The target is an SMI1/KNR4 family protein from Mycobacteriaceae.

Target sequence: MPVDSEPGLTDAEFDRLEQQFDFTFADDHRAYLAAGLPLGAGWPNWRSGGRALQKQLQLPVDGILYAVEWTEFWHDAWDSRPARMKDALRSAKYHLARAPKLLPVFSHHYLPSRESHQPVLSVVRTDVSVVGVDLADYLERDASSPVAATCMIEFWSSLIS

Starting minibinder sequence: NEYEGKNPFEIYLDKWEKLHKLQRKLRSLIDSGASEEAIAKAARKVAVVEQELADMNITKMYQ

Predicted complex (target, then binder):
Amino acid sequence: MPVDSEPGLTDAEFDRLEQQFDFTFADDHRAYLAAGLPLGAGWPNWRSGGRALQKQLQLPVDGILYAVEWTEFWHDAWDSRPARMKDALRSAKYHLARAPKLLPVFSHHYLPSRESHQPVLSVVRTDVSVVGVDLADYLERDASSPVAATCMIEFWSSLIS
Amino acid sequence: NEYEGKNPFEIYLDKWEKLHKLQRKLRSLIDSGASEEAIAKAARKVAVVEQELADMNITKMYQ
Repeated sequence: MPVDSEPGLTDAEFDRLEQQFDFTFADDHRAYLAAGLPLGAGWPNWRSGGRALQKQLQLPVDGILYAVEWTEFWHDAWDSRPARMKDALRSAKYHLARAPKLLPVFSHHYLPSRESHQPVLSVVRTDVSVVGVDLADYLERDASSPVAATCMIEFWSSLIS
Repeated sequence: NEYEGKNPFEIYLDKWEKLHKLQRKLRSLIDSGASEEAIAKAARKVAVVEQELADMNITKMYQ
């Protein structure tokens, strides 16, 4: 239960992160991180995270791009898959840049940017599932298993099986 | 061992970074018309790391 932690993020720290990574914390996610900053294995270090934080942030998009190249993944809503791999990857990157950004909560569990009270998603390549109906639910249950919940997050919801 | 002292999640992140670098190398060789031998060697390196990631089974690691 106890997690090593530091004092929560300040408004200046939130502003720096949102500018640096070009996203907006949802109000509930922000409130959680303002109350305390959990640290340790799997926890994103929003204060001093450096390269590890960058990798964790990039992982959902990088996982999709991997699937485009190695598993023939192509999203039904995207334009027709280009014949050459270089063009397919460029097109996929273009579409993924327009998908909602995902922010790490813990390990491979993510919340979308901006809107509060959204489901927490487990994201591994194209394998996406809901592991909390919202952040409060996720944190309360220590959720690591899928739950039955409606998810309406553009692009990412389409990967839920 | 290059992963000594790292937790399993850090190892997972590092393997993804390695995979990404190997994929860029393989793509570059294909695009430049390198020999079949050079391409096959690069592809085998990608396959090794891909298998290592699959063996980690990240969805079970934190359950």

Every structure and outcome here is computed, with designs compared on their predicted interfaces and nothing measured in the lab.

## Round 1: E50P

Glu50, on the binder's second helix, rests against the target's Tyr66, hydrogen-bonds to it and forms a salt bridge with target Arg125. With proline here, the design scores below the starting sequence, our first reference, and the complex can no longer be modelled reliably. Proline cannot make either polar interaction, and it probably disturbs the helix too.

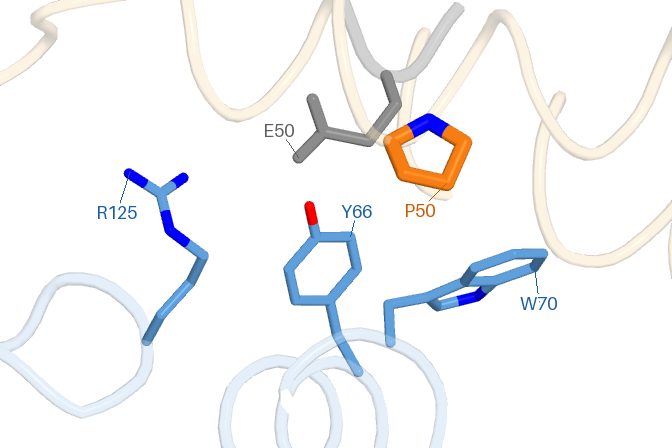
E50P beside target Tyr66, Trp70 and Arg125, with the old side chain in gray, the new one in orange and target residues in blue. Dashes in these pictures mark polar contacts in a single prediction; the text goes by what most predictions agree on, which may be fewer bonds.

## Round 2: R27Y

On the binder's first helix, Arg27 pairs with the target's Glu69 and touches its Met85. Tyrosine in its place is disfavored by the calculation. Where the ring would sit is uncertain, but losing the positive charge opposite Glu69 is a likely cost.

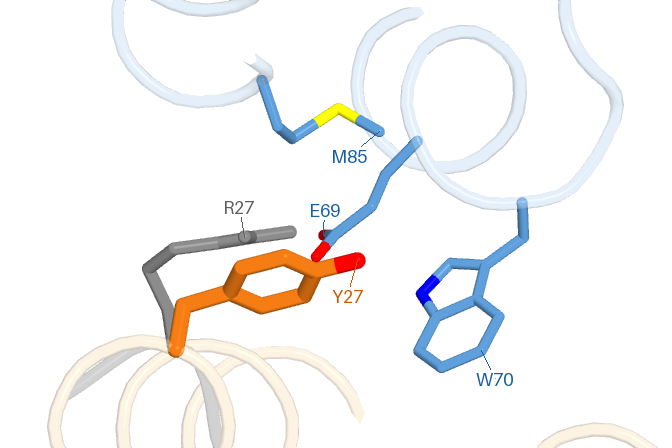
R27Y overlaid on the reference pose, near target Glu69, Trp70 and Met85.

## Round 3: Y62N

Tyr62, in the binder's C-terminal tail, lies against target Phe106 and Ser107. When it becomes asparagine, the modelled interaction gets weaker and no dependable arrangement emerges. A small polar amide is presumably a poor substitute for a ring next to Phe106.

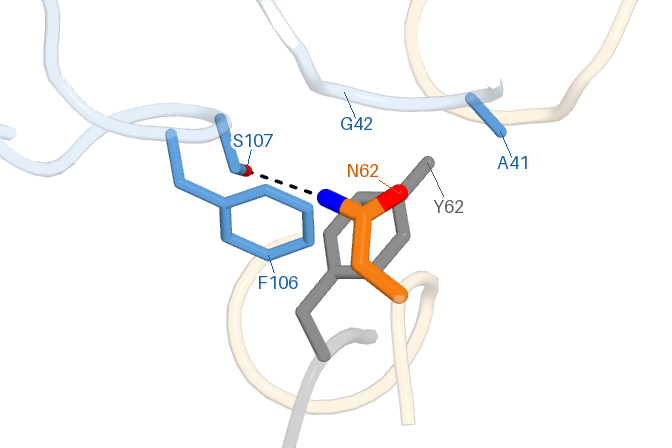
Y62N with target Ala41, Gly42, Phe106 and Ser107.

## Round 4: Y12W

This edit enlarges Tyr12, a first-helix binder residue that touches target Leu59. The variant scores below the reference. Tryptophan's larger ring system may not fit the space, though the model is too unsure of the complex to show a clash.

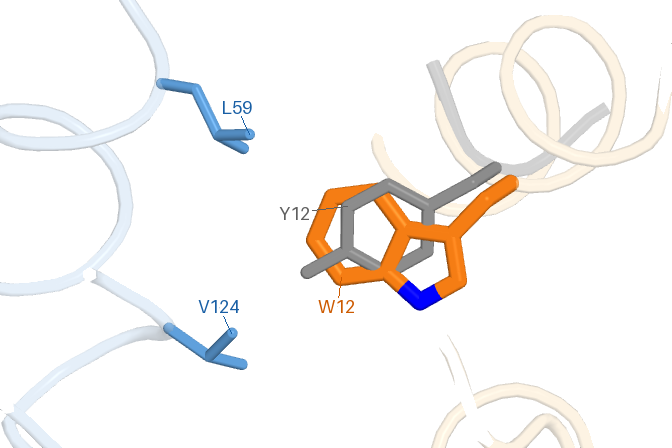
Y12W near target Leu59 and Val124.

## Round 5: E17Q

Glu17, on the binder's first helix, lies along target Lys55 and forms a salt bridge with it. Glutamine keeps the shape and removes the charge. The calculation disfavors it and leaves the binder's placement in doubt, which suggests that the negative charge matters here.

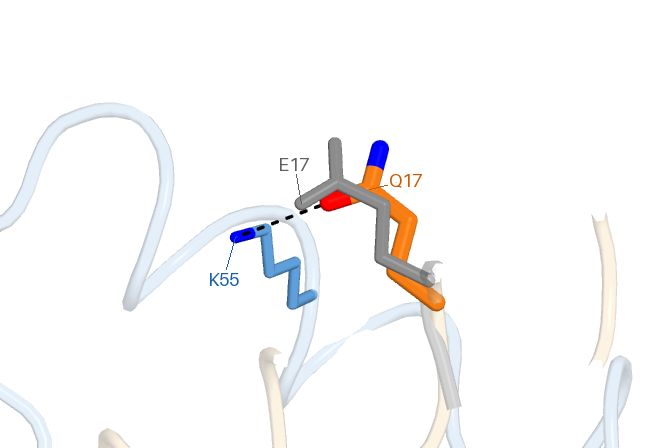
E17Q opposite target Lys55.

## Round 6: E50L

Helix-compatible leucine now replaces binder Glu50, the partner of target Tyr66 and Arg125. The predicted interaction weakens, with no trustworthy picture of the new contacts. Since proline and leucine both fall short, the lost hydrogen bond and salt bridge are a likelier shared cause than backbone strain.

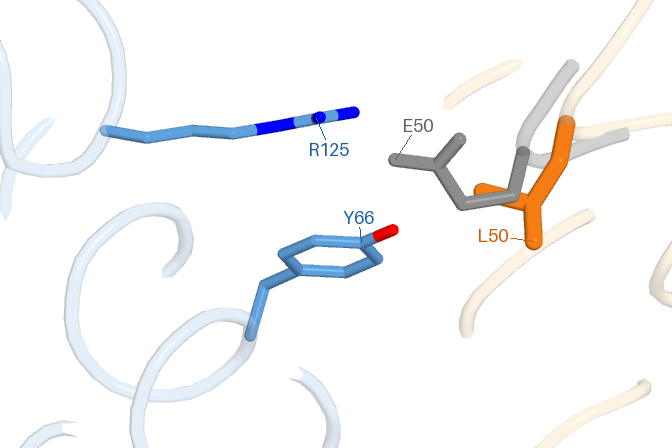
E50L beside target Tyr66 and Arg125.

## Round 7: Y62F

Phenylalanine removes just the hydroxyl from binder Tyr62, whose side chain meets target Phe106 and Ser107. This design scores far above the start and becomes the new reference. Phe62 keeps those neighbors and also reaches the target's Ala41 and Gly42. Without a polar tip to accommodate, the ring can probably settle more snugly between these loops.

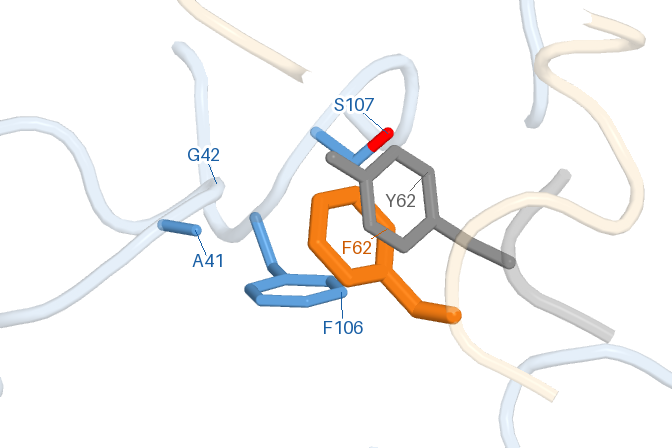
Y62F among target Ala41, Gly42, Phe106 and Ser107.

## Round 8: F9R

Phe9, early in the binder's first helix, contacts target Gly42, Gln56 and Ser107. With arginine there, the modelled interaction becomes much weaker than in the Y62F reference, and the docking is unreliable. A flexible, charged side chain seems ill suited to a spot that held a flat, nonpolar ring.

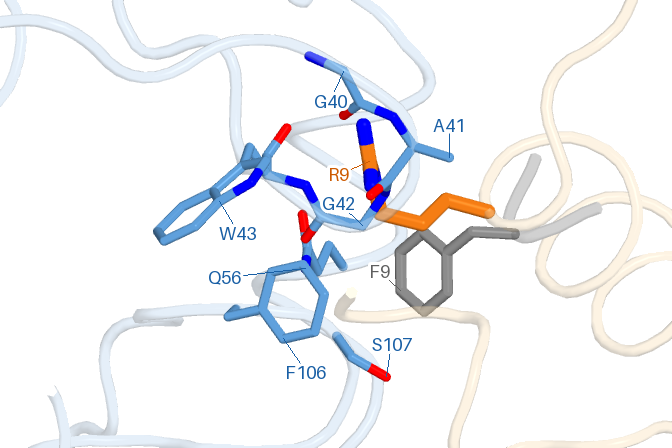
F9R overlaid on the reference pose, with target residues including Gly42, Gln56 and Ser107.

## Round 9: F62E

Glutamate takes the place of binder Phe62, which sits among target Ala41, Gly42, Phe106 and Ser107. The result falls far below the reference. Its contacts cannot be read with confidence, but giving up the ring and pushing a charge into uncharged surroundings would both be expected to hurt.

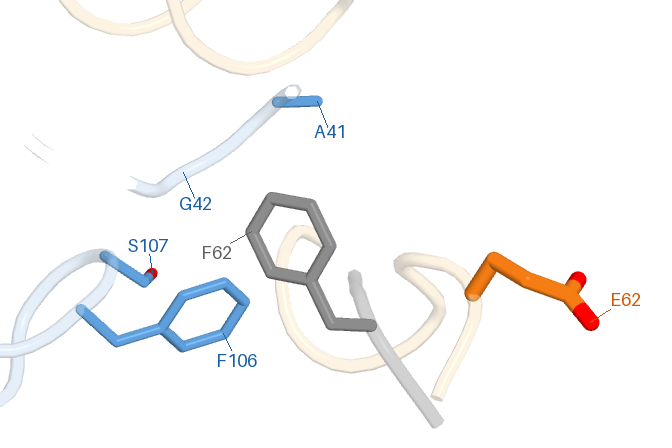
F62E overlaid on the reference pose, among target Ala41, Gly42, Phe106 and Ser107.

## Round 10: N7Q

Asn7, in the loop before the binder's first helix, touches target Ala41. Glutamine extends the same amide by one carbon. The calculation strongly disfavors it and yields no clear binding mode. Such a large effect hints at a tight fit or a precise local geometry.

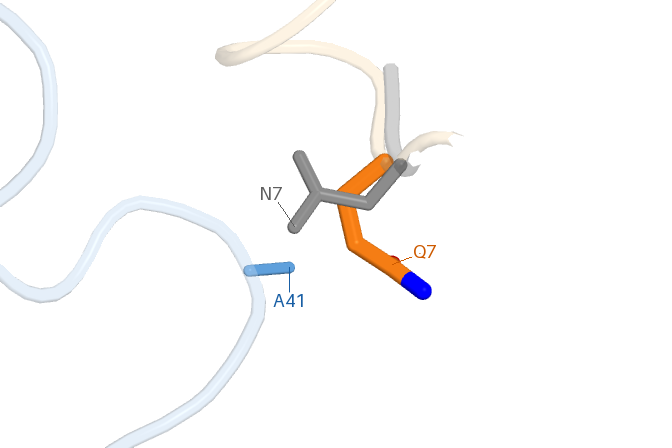
N7Q next to target Ala41.

## Round 11: N7S

Serine shortens binder Asn7, the neighbor of target Ala41. It scores below the reference, though by less than glutamine did. Ser7 only grazes Ala41, so reduced contact may account for the drop.

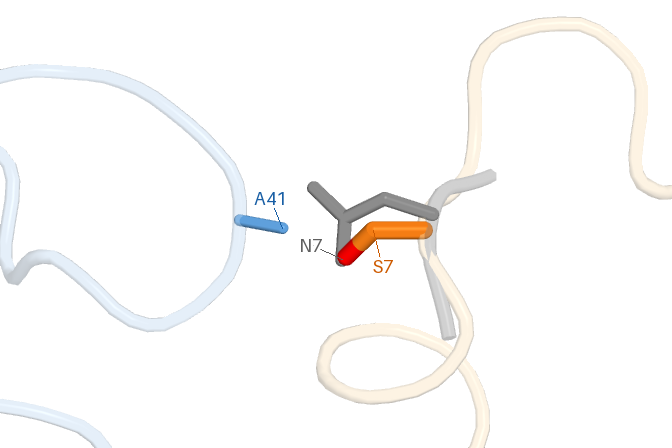
N7S next to target Ala41.

## Round 12: N7Y

Next, tyrosine puts a ring where binder Asn7 meets target Ala41. The computed interaction gets far weaker, and the pose is uncertain. Both larger replacements fare worse than the smaller one, suggesting limited room. Asparagine and serine are also good at capping the start of a helix, which could contribute. Asn7 stays.

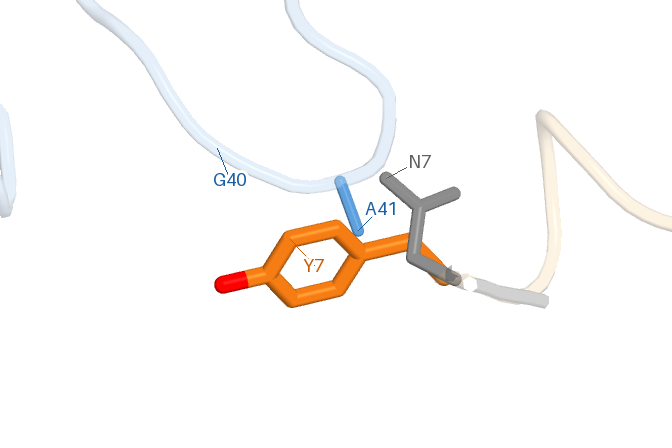
N7Y overlaid on the reference pose, near target Gly40 and Ala41.

## Round 13: D14Y

Asp14, on the binder's first helix, forms a salt bridge with target Lys55. Changing it to tyrosine leaves the design about level with the reference, and the edit is not kept. Tyr14 finds no lasting partner, while binder Arg24 gains a salt bridge to target Glu69. Either the original bridge matters little or the new one compensates.

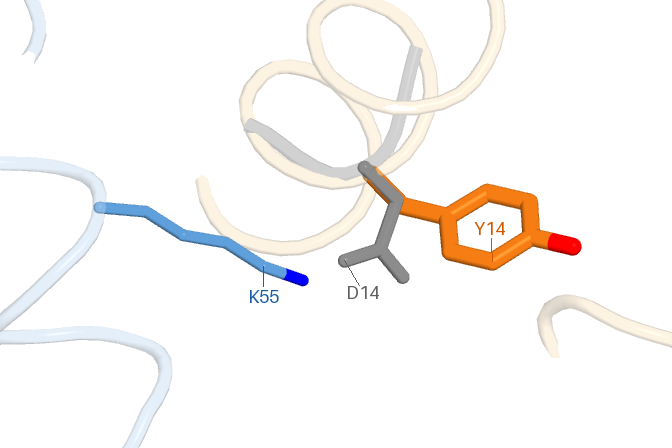
D14Y opposite target Lys55.

## Round 14: D14R

Arginine reverses the charge of binder Asp14, across from target Lys55. This variant scores below the reference. Arg14 makes no consistent contact, and binder Leu13 loses touch with target Gln56, although binder Trp16 and Arg24 pick up target Gly63 and Glu69, respectively. Because neutral tyrosine is tolerated, repulsion from Lys55 is a more plausible cause than the missing bridge alone.

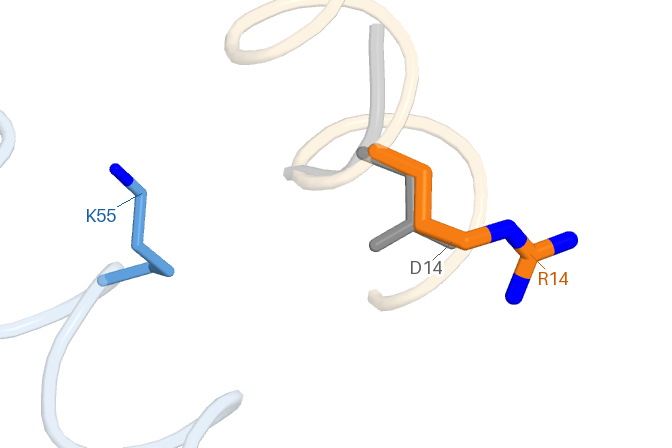
D14R opposite target Lys55.

## Round 15: E17D

In the current reference, binder Glu17 forms salt bridges with target Arg51 and Lys55. Shortening it to aspartate makes little difference to the prediction, so glutamate remains. Asp17 still pairs with Arg51 and touches Lys55 without bridging to it, and binder Arg24 again pairs with target Glu69. Together with E17Q, this suggests that charge counts for more than length.

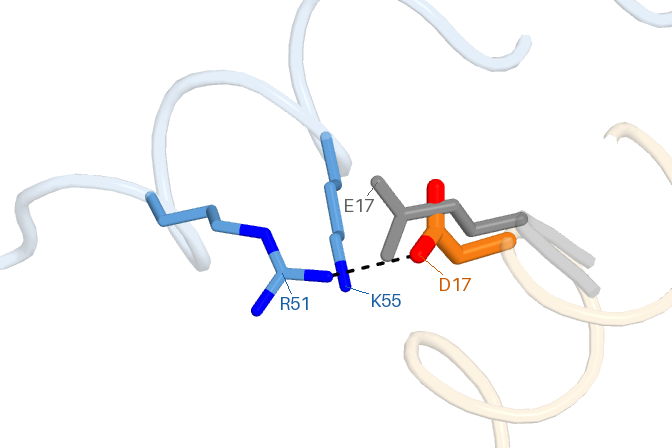
E17D with target Arg51 and Lys55.

## Round 16: H20L

His20, midway along the binder's first helix, has no consistent contact with the target. With leucine there, the modelled interaction gets stronger, making H20L+Y62F the reference. Leu20 rests against target Asp62, and binder Gln23 now touches and hydrogen-bonds to target Glu69. Leucine may fill the gap between the helices more comfortably, and its preference for helical structure could help as well.

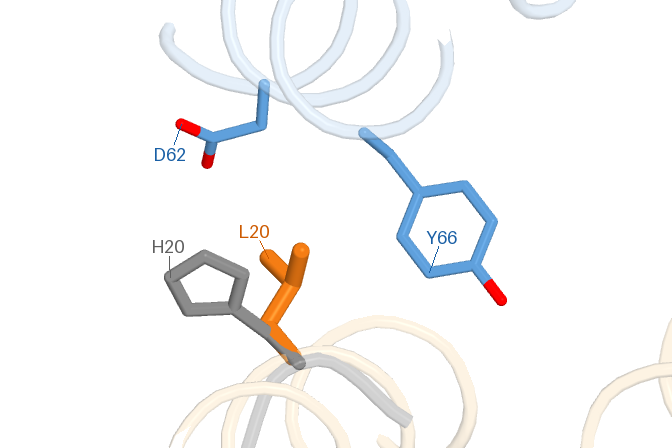
H20L near target Asp62 and Tyr66.

## Round 17: Q23A

One helical turn along, binder Gln23 contacts target Tyr66 and Glu69, with that hydrogen bond to the latter. Alanine trims it to a methyl group. The calculation favors the edit, and it is carried forward.

Ala23 sits against target Tyr66 and Trp70. Around it, binder Leu20 reaches Tyr66, while binder Arg27 and Ile30 meet Trp70. The smaller side chain likely lets the helix close in on these rings, which outweighs the lost hydrogen bond.

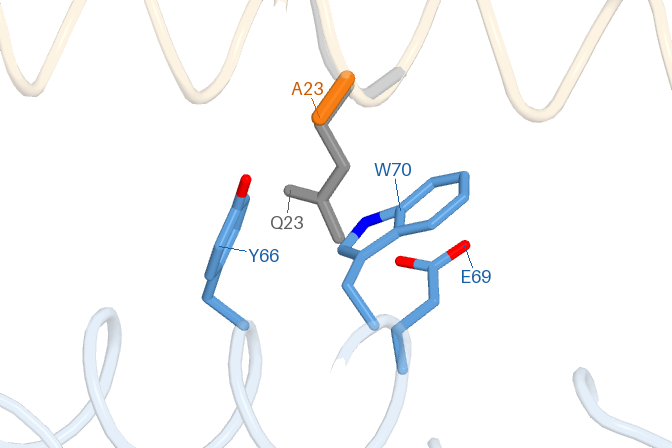
Q23A with target Tyr66, Glu69 and Trp70.

## Round 18: T59S

Thr59, in the binder's tail, only brushes target His108 and Val124 in the reference. Serine removes its methyl group. The predicted interaction is essentially unchanged, and the reference stands. Ser59 keeps a faint contact with His108, consistent with that methyl contributing little.

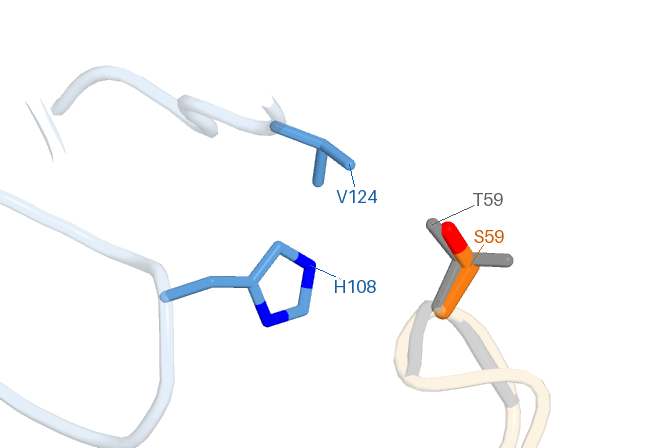
T59S near target His108 and Val124.

## What this target wants from a binder

The best design in the series is H20L+Q23A+Y62F, which scores far above the start and has a confidently predicted interface.

Final sequence: NEYEGKNPFEIYLDKWEKLLKLARKLRSLIDSGASEEAIAKAARKVAVVEQELADMNITKMFQ

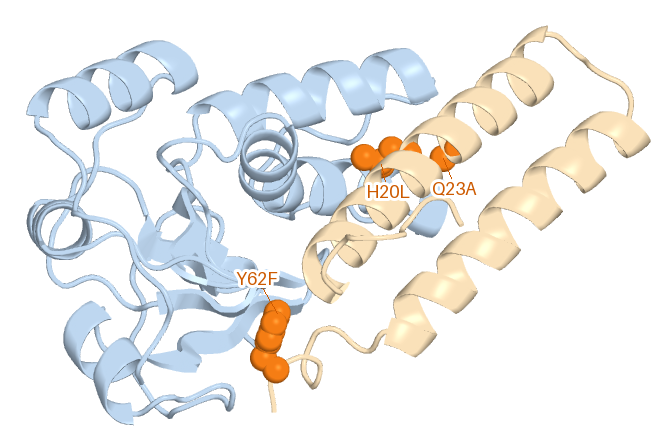
The final complex, with the target in pale blue, the binder in pale orange and side chains that differ from the start as orange spheres.

The predictions favor a largely nonpolar helical face laid along the target's helix from Lys55 to Trp70. Binder Leu13, Trp16, Leu19, Leu26 and Ile30 line that face in the model, though none is tested by an edit. Within it, leucine is preferred to histidine at position 20, and a small alanine to glutamine at 23, close to the target's Tyr66 and Trp70.

At the target loops around Gly42 and Phe106, the calculation favors phenylalanine at binder positions 9 and 62. It disfavors the charged replacements tried at each, and at 62 even tyrosine's hydroxyl is costly. Nearby, binder Asn7 outranks both the smaller and the larger alternatives, and Tyr12 outranks tryptophan.

Around this core, the predictions reward matched charges: an acid at binder position 17 for target Arg51 and Lys55, binder Glu50 for target Tyr66 and Arg125, and binder Arg27 for target Glu69. Binder positions 14 and 59 allow some variation. The changes to avoid, as modelled, are neutralizing positions 17, 27 or 50, adding bulk at 7, and placing a positive charge at 14, opposite the target's Lys55.